# Minibinder variants against a Rhodospirillales DUF393 protein

The target was a DUF393 domain-containing protein from Rhodospirillales.

Target sequence: MPEQADRLTVFFDGQCPLCKREISFYQRCRGGDQIAWVDVADWHAHRQVAGLTKQAALARFHVRTTDGKLYNGGQAFAQLWMALPAFRPLGLLGKISAIAWLLDKAYDRFLVLRPVIQRFFR

Starting binder: HLYKYIIILLLLYYQYITYYAVEEMRDEERRRRGEEGAEEADREAERILRDMRMITLIMYIAVL

The predicted pose of the binder on its target:
């Protein structure tokens, strides 16, 4: 039988202050204890998990579903939100192609600003 | 542009859900710890809401 994860796996950057704050909030939400939270910042430089390299995981937010599919960016957030009961309606909206595209573009814009904004939090 | 309004509505909805989730966490912590834990629960909830409002504002700026 193929190896499958029994929980949704979220790959996050524990050294990113904004990312850490948002992920910490999700971890405390109802349903967050059913998610496998993986801090990519602790990985060795050449480590991979199911084909996801450290460099890729630091560049974009990634989520792996229980069926083994790997999502990134806005689609990854949609998958995470579906797993959190409070956020589930938003996650279901994110499965719509147009909404998923918009979420992904918004995330790309956020990533451009992230390095500048994080300087102010230090 | 129409897509900008959609994004604004999504951000407002996200902020509402975040507020509701934090209030639920605060209420659960108060029930569990009683009056003695209420001040700590309130401070933690306020900090979380501040962080999440900041993230939402950043998204507004990035998109608009």
């Amino acid at each position: 039988m193929p190896e499958q994860a029994d929980r949704l796996t979220v790959f996050f950057d524990g050294q990113c202050p904004l990312c850490k704050r948002e992920i910490s909030f999700y971890q405390r939400c109802r349903g967050g204890d059913q998610i496998a939270w993986v801090d990519v910042a602790d990985w060795h430089a050449h480590r991979q998990v199911a084909g996801l390299t450290k460099q890729a995981a630091l560049a974009r937010f990634h989520v792996r579903t229980t069926d083994g599919k790997l999502y990134n960016g806005g689609q990854a957030f949609a998958q995470l939100w579906m797993a959190l009961p409070a956020f589930r309606p938003l996650g279901l909206l994110g499965k719509i192609s147009a909404i998923a595209w918009l979420l992904d573009k918004a995330y790309d814009r956020f990533l451009v600003l992230r390095p500048v904004i994080q300087r102010f939090f230090r | 542009h129409l897509y900008k309004y959609i994004i604004i509505l999504l951000l407002l909805y996200y902020q509402y859900i975040t507020y509701y989730a934090v209030e639920e966490m605060r209420d659960e912590e108060r029930r569990r710890r009683g009056e003695e834990g209420a001040e700590e629960a309130d401070r933690e909830a306020e900090r979380i809401l501040r962080d999440m409002r900041m993230i939402t504002l950043i998204m507004y700026i990035a998109v608009l």

All structures and changes in binding described here come from computation, not measurement.

## Along the binder's first helix

The first variant introduced Y3E into the starting binder, replacing a tyrosine that lay against target L102. It was predicted to stabilize the complex and became the template, the best design so far. E3 still touched L102, and binder Y13 gained contact with target P89. Glutamate may suit the helix's N-terminal end, where negative charge is generally favorable.

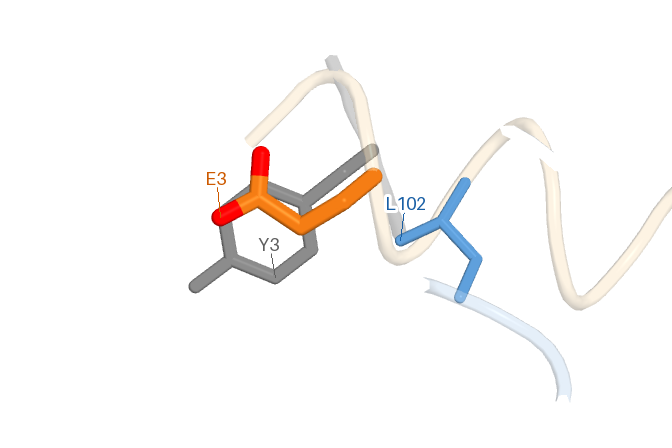
Y3E beside target L102, with the old side chain gray, the new one orange and target residues blue. Here and below, any dashes link polar atoms that lie close in one sampled model; the discussion ignores those that don't recur across predictions.

T18V replaced a threonine resting against target F25. Predicted stability was essentially unchanged, and the template stood. Valine, similar in shape but nonpolar, touched target F87 as well as F25, without evident benefit.

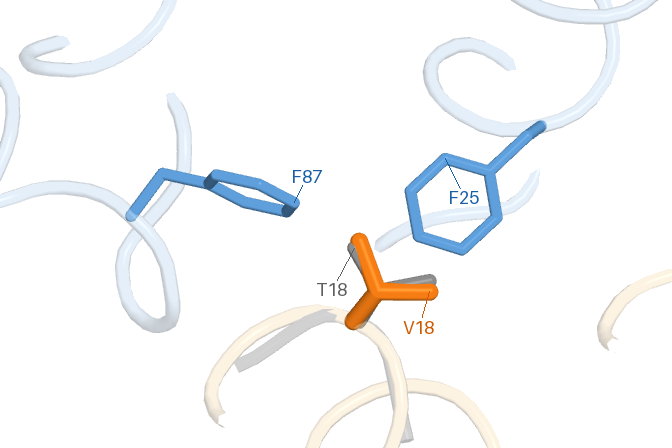
T18V with target F25 and F87.

E24Y changed a glutamate that formed a salt bridge with target R30. The complex was predicted to be about as stable as before, so E24 stayed. The tyrosine found no lasting partner, suggesting that the bridge contributed little.

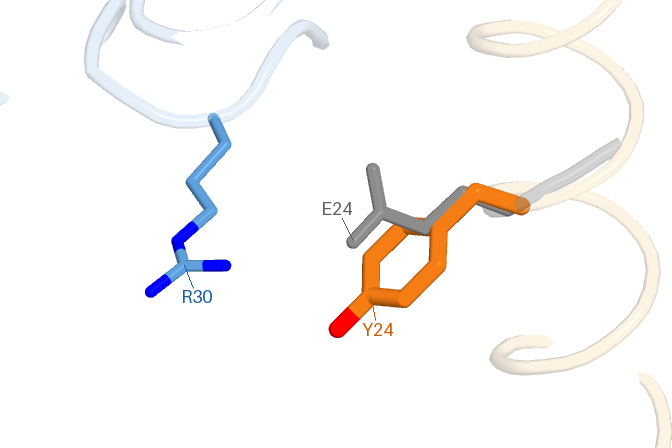
E24Y near target R30.

The next variant combined I6L, L10M and, in the second helix, I48K. Binder I6 had touched target L102, L10 had grazed target L90, L93, I99 and L103, and I48 had met target F25 and R28. Together they were predicted to destabilize the complex severely and were discarded. The binder could not be placed reliably, leaving no new contacts to interpret. Lysine near R28 might have been repelled, but no substitution could be singled out.

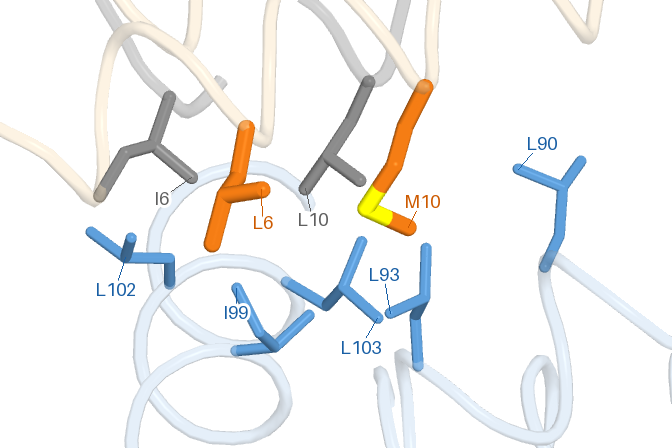
I6L and L10M with target L90, L93, I99, L102 and L103.

E24A shortened the binder's salt-bridge partner for target R30. It had no appreciable effect on predicted stability and was not kept. Alanine made no persistent contact, and binder E44 no longer nestled against target R28. As with tyrosine, the bridge to R30 appeared dispensable.

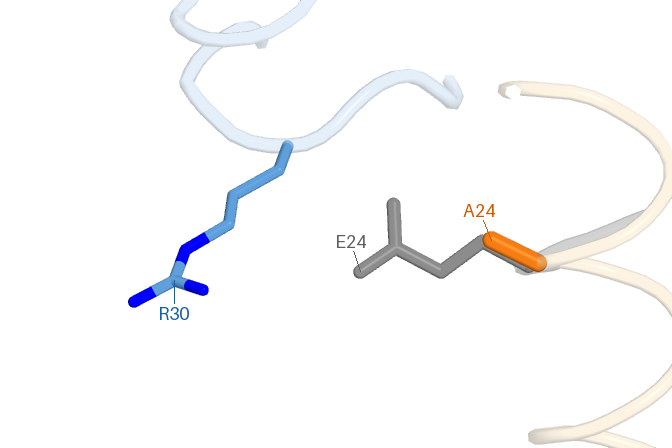
E24A near target R30.

Y14K replaced a tyrosine that hydrogen-bonded to target E22 and Y26 and lay against target W81, F87 and L90. The prediction was a more stable complex, and this variant became the template. K14 formed a salt bridge with E22 while still touching W81 and L90, and binder I7 reached target A106. Lysine probably suited this mixed site because its hydrocarbon stem could follow the nonpolar residues while its tip paired with the acid.

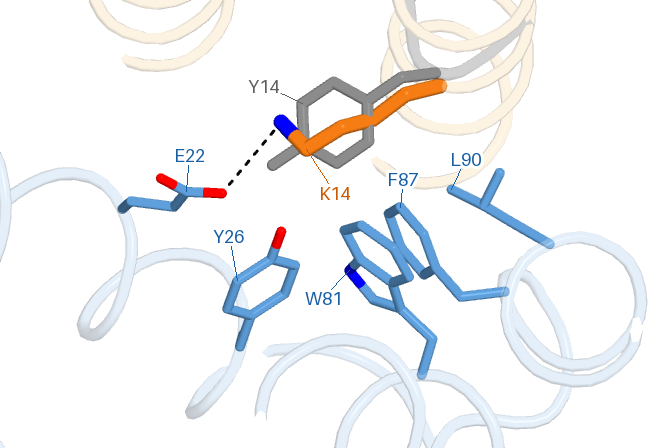
Y14K among target E22, Y26, W81, F87 and L90.

## Around target F25 and F87

I17L was paired with T18V. Binder I17 had touched target A86 and F87, and T18 had touched target F25. The pair left predicted stability about level and was not adopted. L17 met F87 and target L90, while V18 met F25 and F87. Binder Y20 reached A86 and binder A21 reached F87, but binder V22 lost F25. Nonpolar contacts seemed to have been rearranged without net gain.

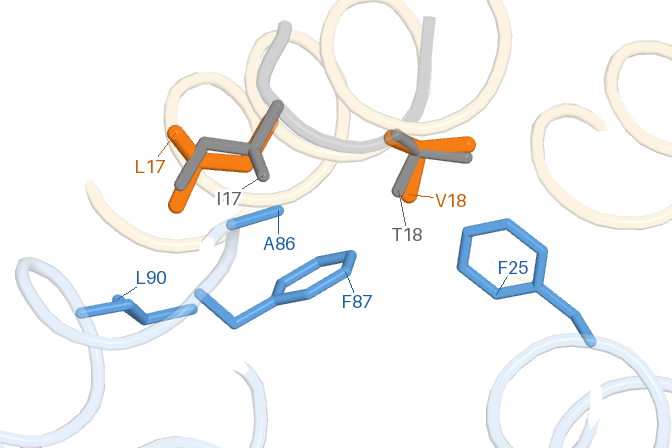
I17L and T18V with target F25, A86, F87 and L90.

T18V was then tried alone on the K14 template, where the threonine still leaned on target F25. Again the complex was predicted to be neither more nor less stable, and the template was retained. Valine's added contact with target F87 apparently counted for little.

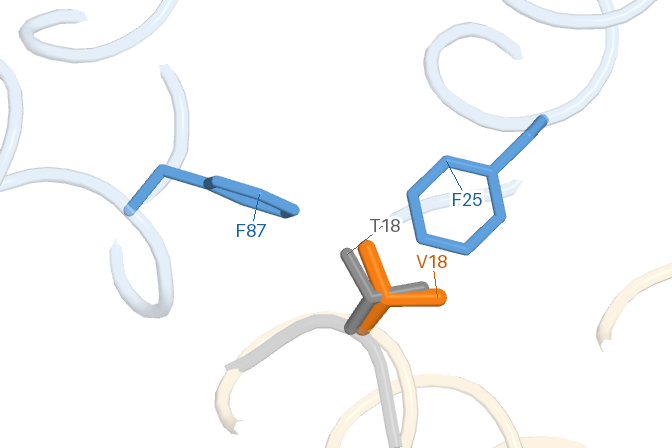
T18V between target F25 and F87.

Another variant joined I17L with E23L. Binder I17 had contacted target A86 and F87, whereas E23 had no regular partner on the target. This combination was predicted to stabilize the complex, and both substitutions entered the template. L17 touched only F87, and L23 stayed clear of the target. Elsewhere, binder L10 settled against target I99 and binder T18 against F87. A subtle shift of the helix might explain the gain, though neither substitution was tested alone.

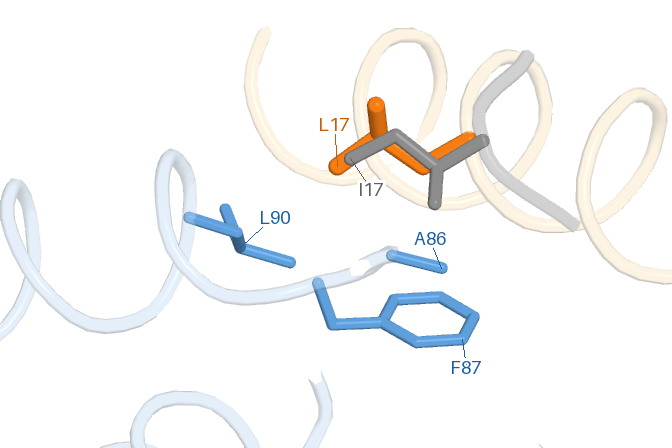
I17L with target A86, F87 and L90.

On this template, T18V replaced a threonine that already touched both target F25 and F87. No real change in stability was predicted, so threonine remained. Valine kept the same partners, consistent with shape mattering more here than the hydroxyl group.

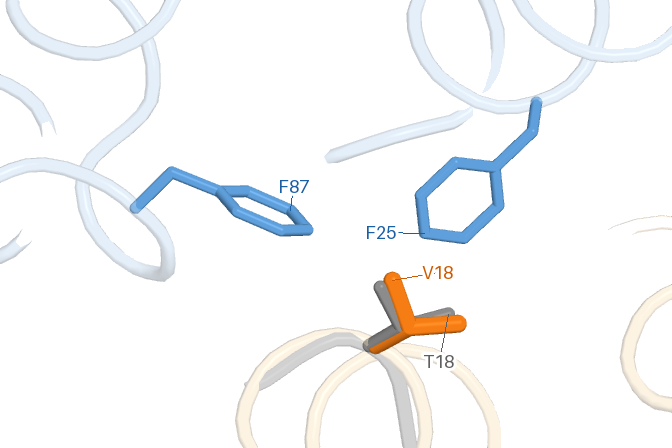
T18V alongside target F25 and F87.

M25K altered a binder methionine lying across target F25, R28 and C29. It was predicted to destabilize the complex and was dropped. Lysine lost F25 and C29 and only brushed R28. The likely cost was giving up nonpolar packing while bringing a positive charge toward an arginine.

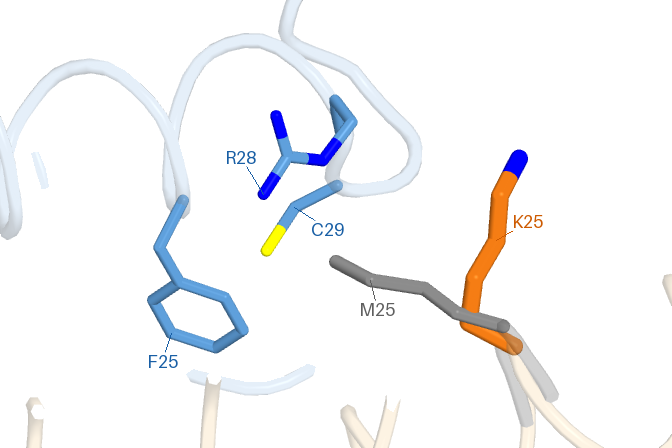
M25K with target F25, R28 and C29.

## The binder's C-terminal end and both helices

T18V was next combined with Y60I and L64Q. Binder T18 had touched target F25 and F87, Y60 had no sustained target contact, and the terminal L64 had skimmed target R109. A more stable complex was predicted, and the whole set passed into the template. V18 kept both phenylalanines, I60 remained off the interface, and Q64 still only skimmed R109. Since T18V alone had been neutral, the gain probably involved Y60I, L64Q or both, but the contacts did not explain it.

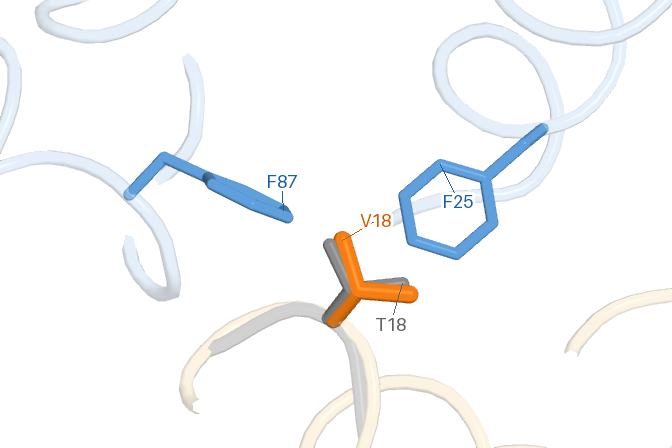
T18V against target F25 and F87.

L10V, M59E and Q64K followed. Binder L10 had rested on target I99, M59 on target A106 and F110, and Q64 lightly on target R109. Predicted stability fell sharply, and the template was left as it was. V10 lost I99 and only grazed target L90 and L103, while K64 had no lasting contact. E59 kept F110 but lost A106 and sat close to target E22. New contacts from binder I7 to target L103 and binder A62 to F110 did not compensate. Repulsion between E59 and E22 was a plausible cause, although the shorter V10 or K64 could have contributed.

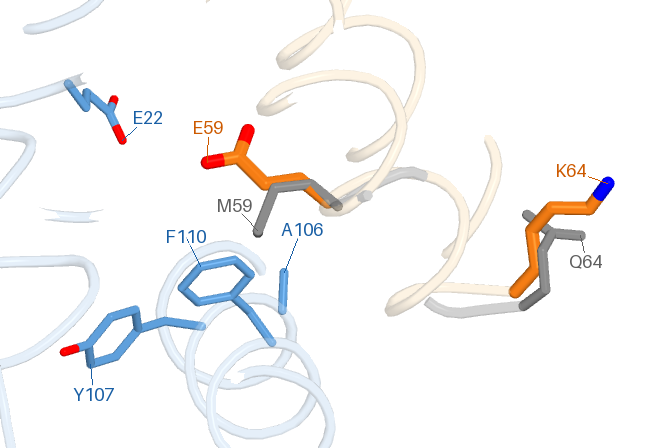
M59E and Q64K with target E22, A106, Y107 and F110.

V18I, V22I and A62Q each enlarged a binder side chain. V18 had touched target F25 and F87, V22 had touched F25, and A62 had met target R109 and L113. The variant was predicted to destabilize the complex greatly and was set aside. The new residues kept those partners, and binder L17 gained target L90. However, binder E3, I7 and I55 lost target L102, A106 and E22, respectively. The added bulk may have displaced the helices, with no way to tell which substitution was responsible.

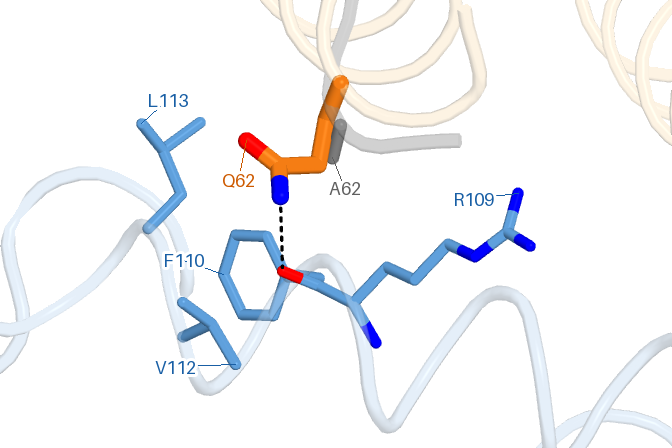
A62Q with target R109, F110, V112 and L113.

Y13M came with I48T. Binder Y13 had covered target P89, L90 and L93, and I48 had touched target F25. Stability was predicted to stay much the same, so neither was carried forward. Methionine covered the same nonpolar patch. T48 kept F25 and hydrogen-bonded to target R28, while binder E44 lost its salt bridge to that arginine, possibly an even exchange.

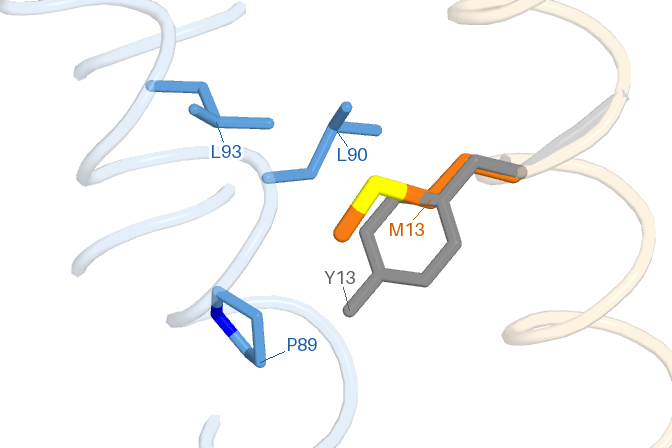
Y13M with target P89, L90 and L93.

E24R, I48T and I58V were made together. Binder E24 had paired with target R30, I48 had touched target F25, and I58 had contacted target L18 and I117. The predicted effect on stability was negligible, and the template stayed. R24 sat near the like-charged R30, and V58 kept L18 but lost I117. T48 again held F25 and hydrogen-bonded to target R28. Binder E44 lost its bridge to R28, and binder M25 lost target C29. Tolerance of a reversed charge supported the inference that position 24 mattered little.

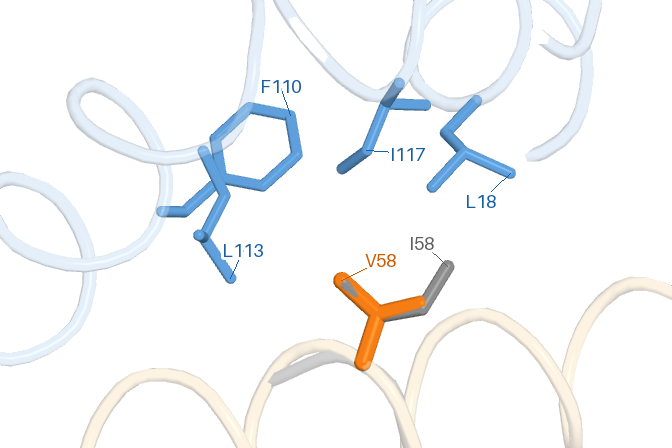
I58V with target L18, F110, L113 and I117.

## What the target asks of a binder

The best design carried Y3E, Y14K, I17L, T18V, E23L, Y60I and L64Q. It was predicted to form a far more stable complex than the starting binder, with a confidently modelled interface.

Final binder: HLEKYIIILLLLYKQYLVYYAVLEMRDEERRRRGEEGAEEADREAERILRDMRMITLIMIIAVQ

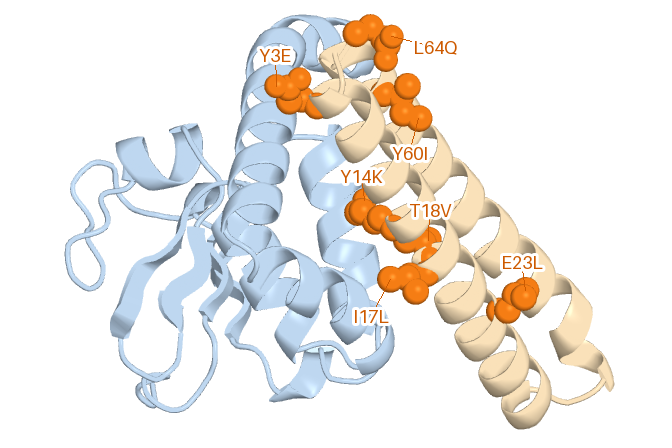
The final complex, with the target pale blue, the binder pale orange and side chains that differ from the start as orange spheres.

The predictions favored a largely nonpolar interface with selected charges. In the first helix, binder I6, I7 and L10 covered target I99, L102 and A106, while binder positions 17, 18, 21, 22 and 25 gathered around target F25 and F87. In the second, binder M52, M54, I55, I58, M59, A62 and V63 supplied further nonpolar contact, and binder D51 paired with target R21, although these were not tested individually.

The clearest single preferences were glutamate over tyrosine at binder position 3, lysine over tyrosine at 14 to meet target E22, and methionine over lysine at 25. Binder position 18 accepted threonine or valine, and 24 was permissive. Methionine at 13 and threonine at 48 were tolerated in combination.

The predictions argued against positive charge at binder position 25, beside target R28. More tentatively, because the evidence came from combined substitutions, they disfavored lysine at binder position 48, an acid at 59 near target E22, replacing the leucine at 10, and adding bulk at 18, 22 and 62 together.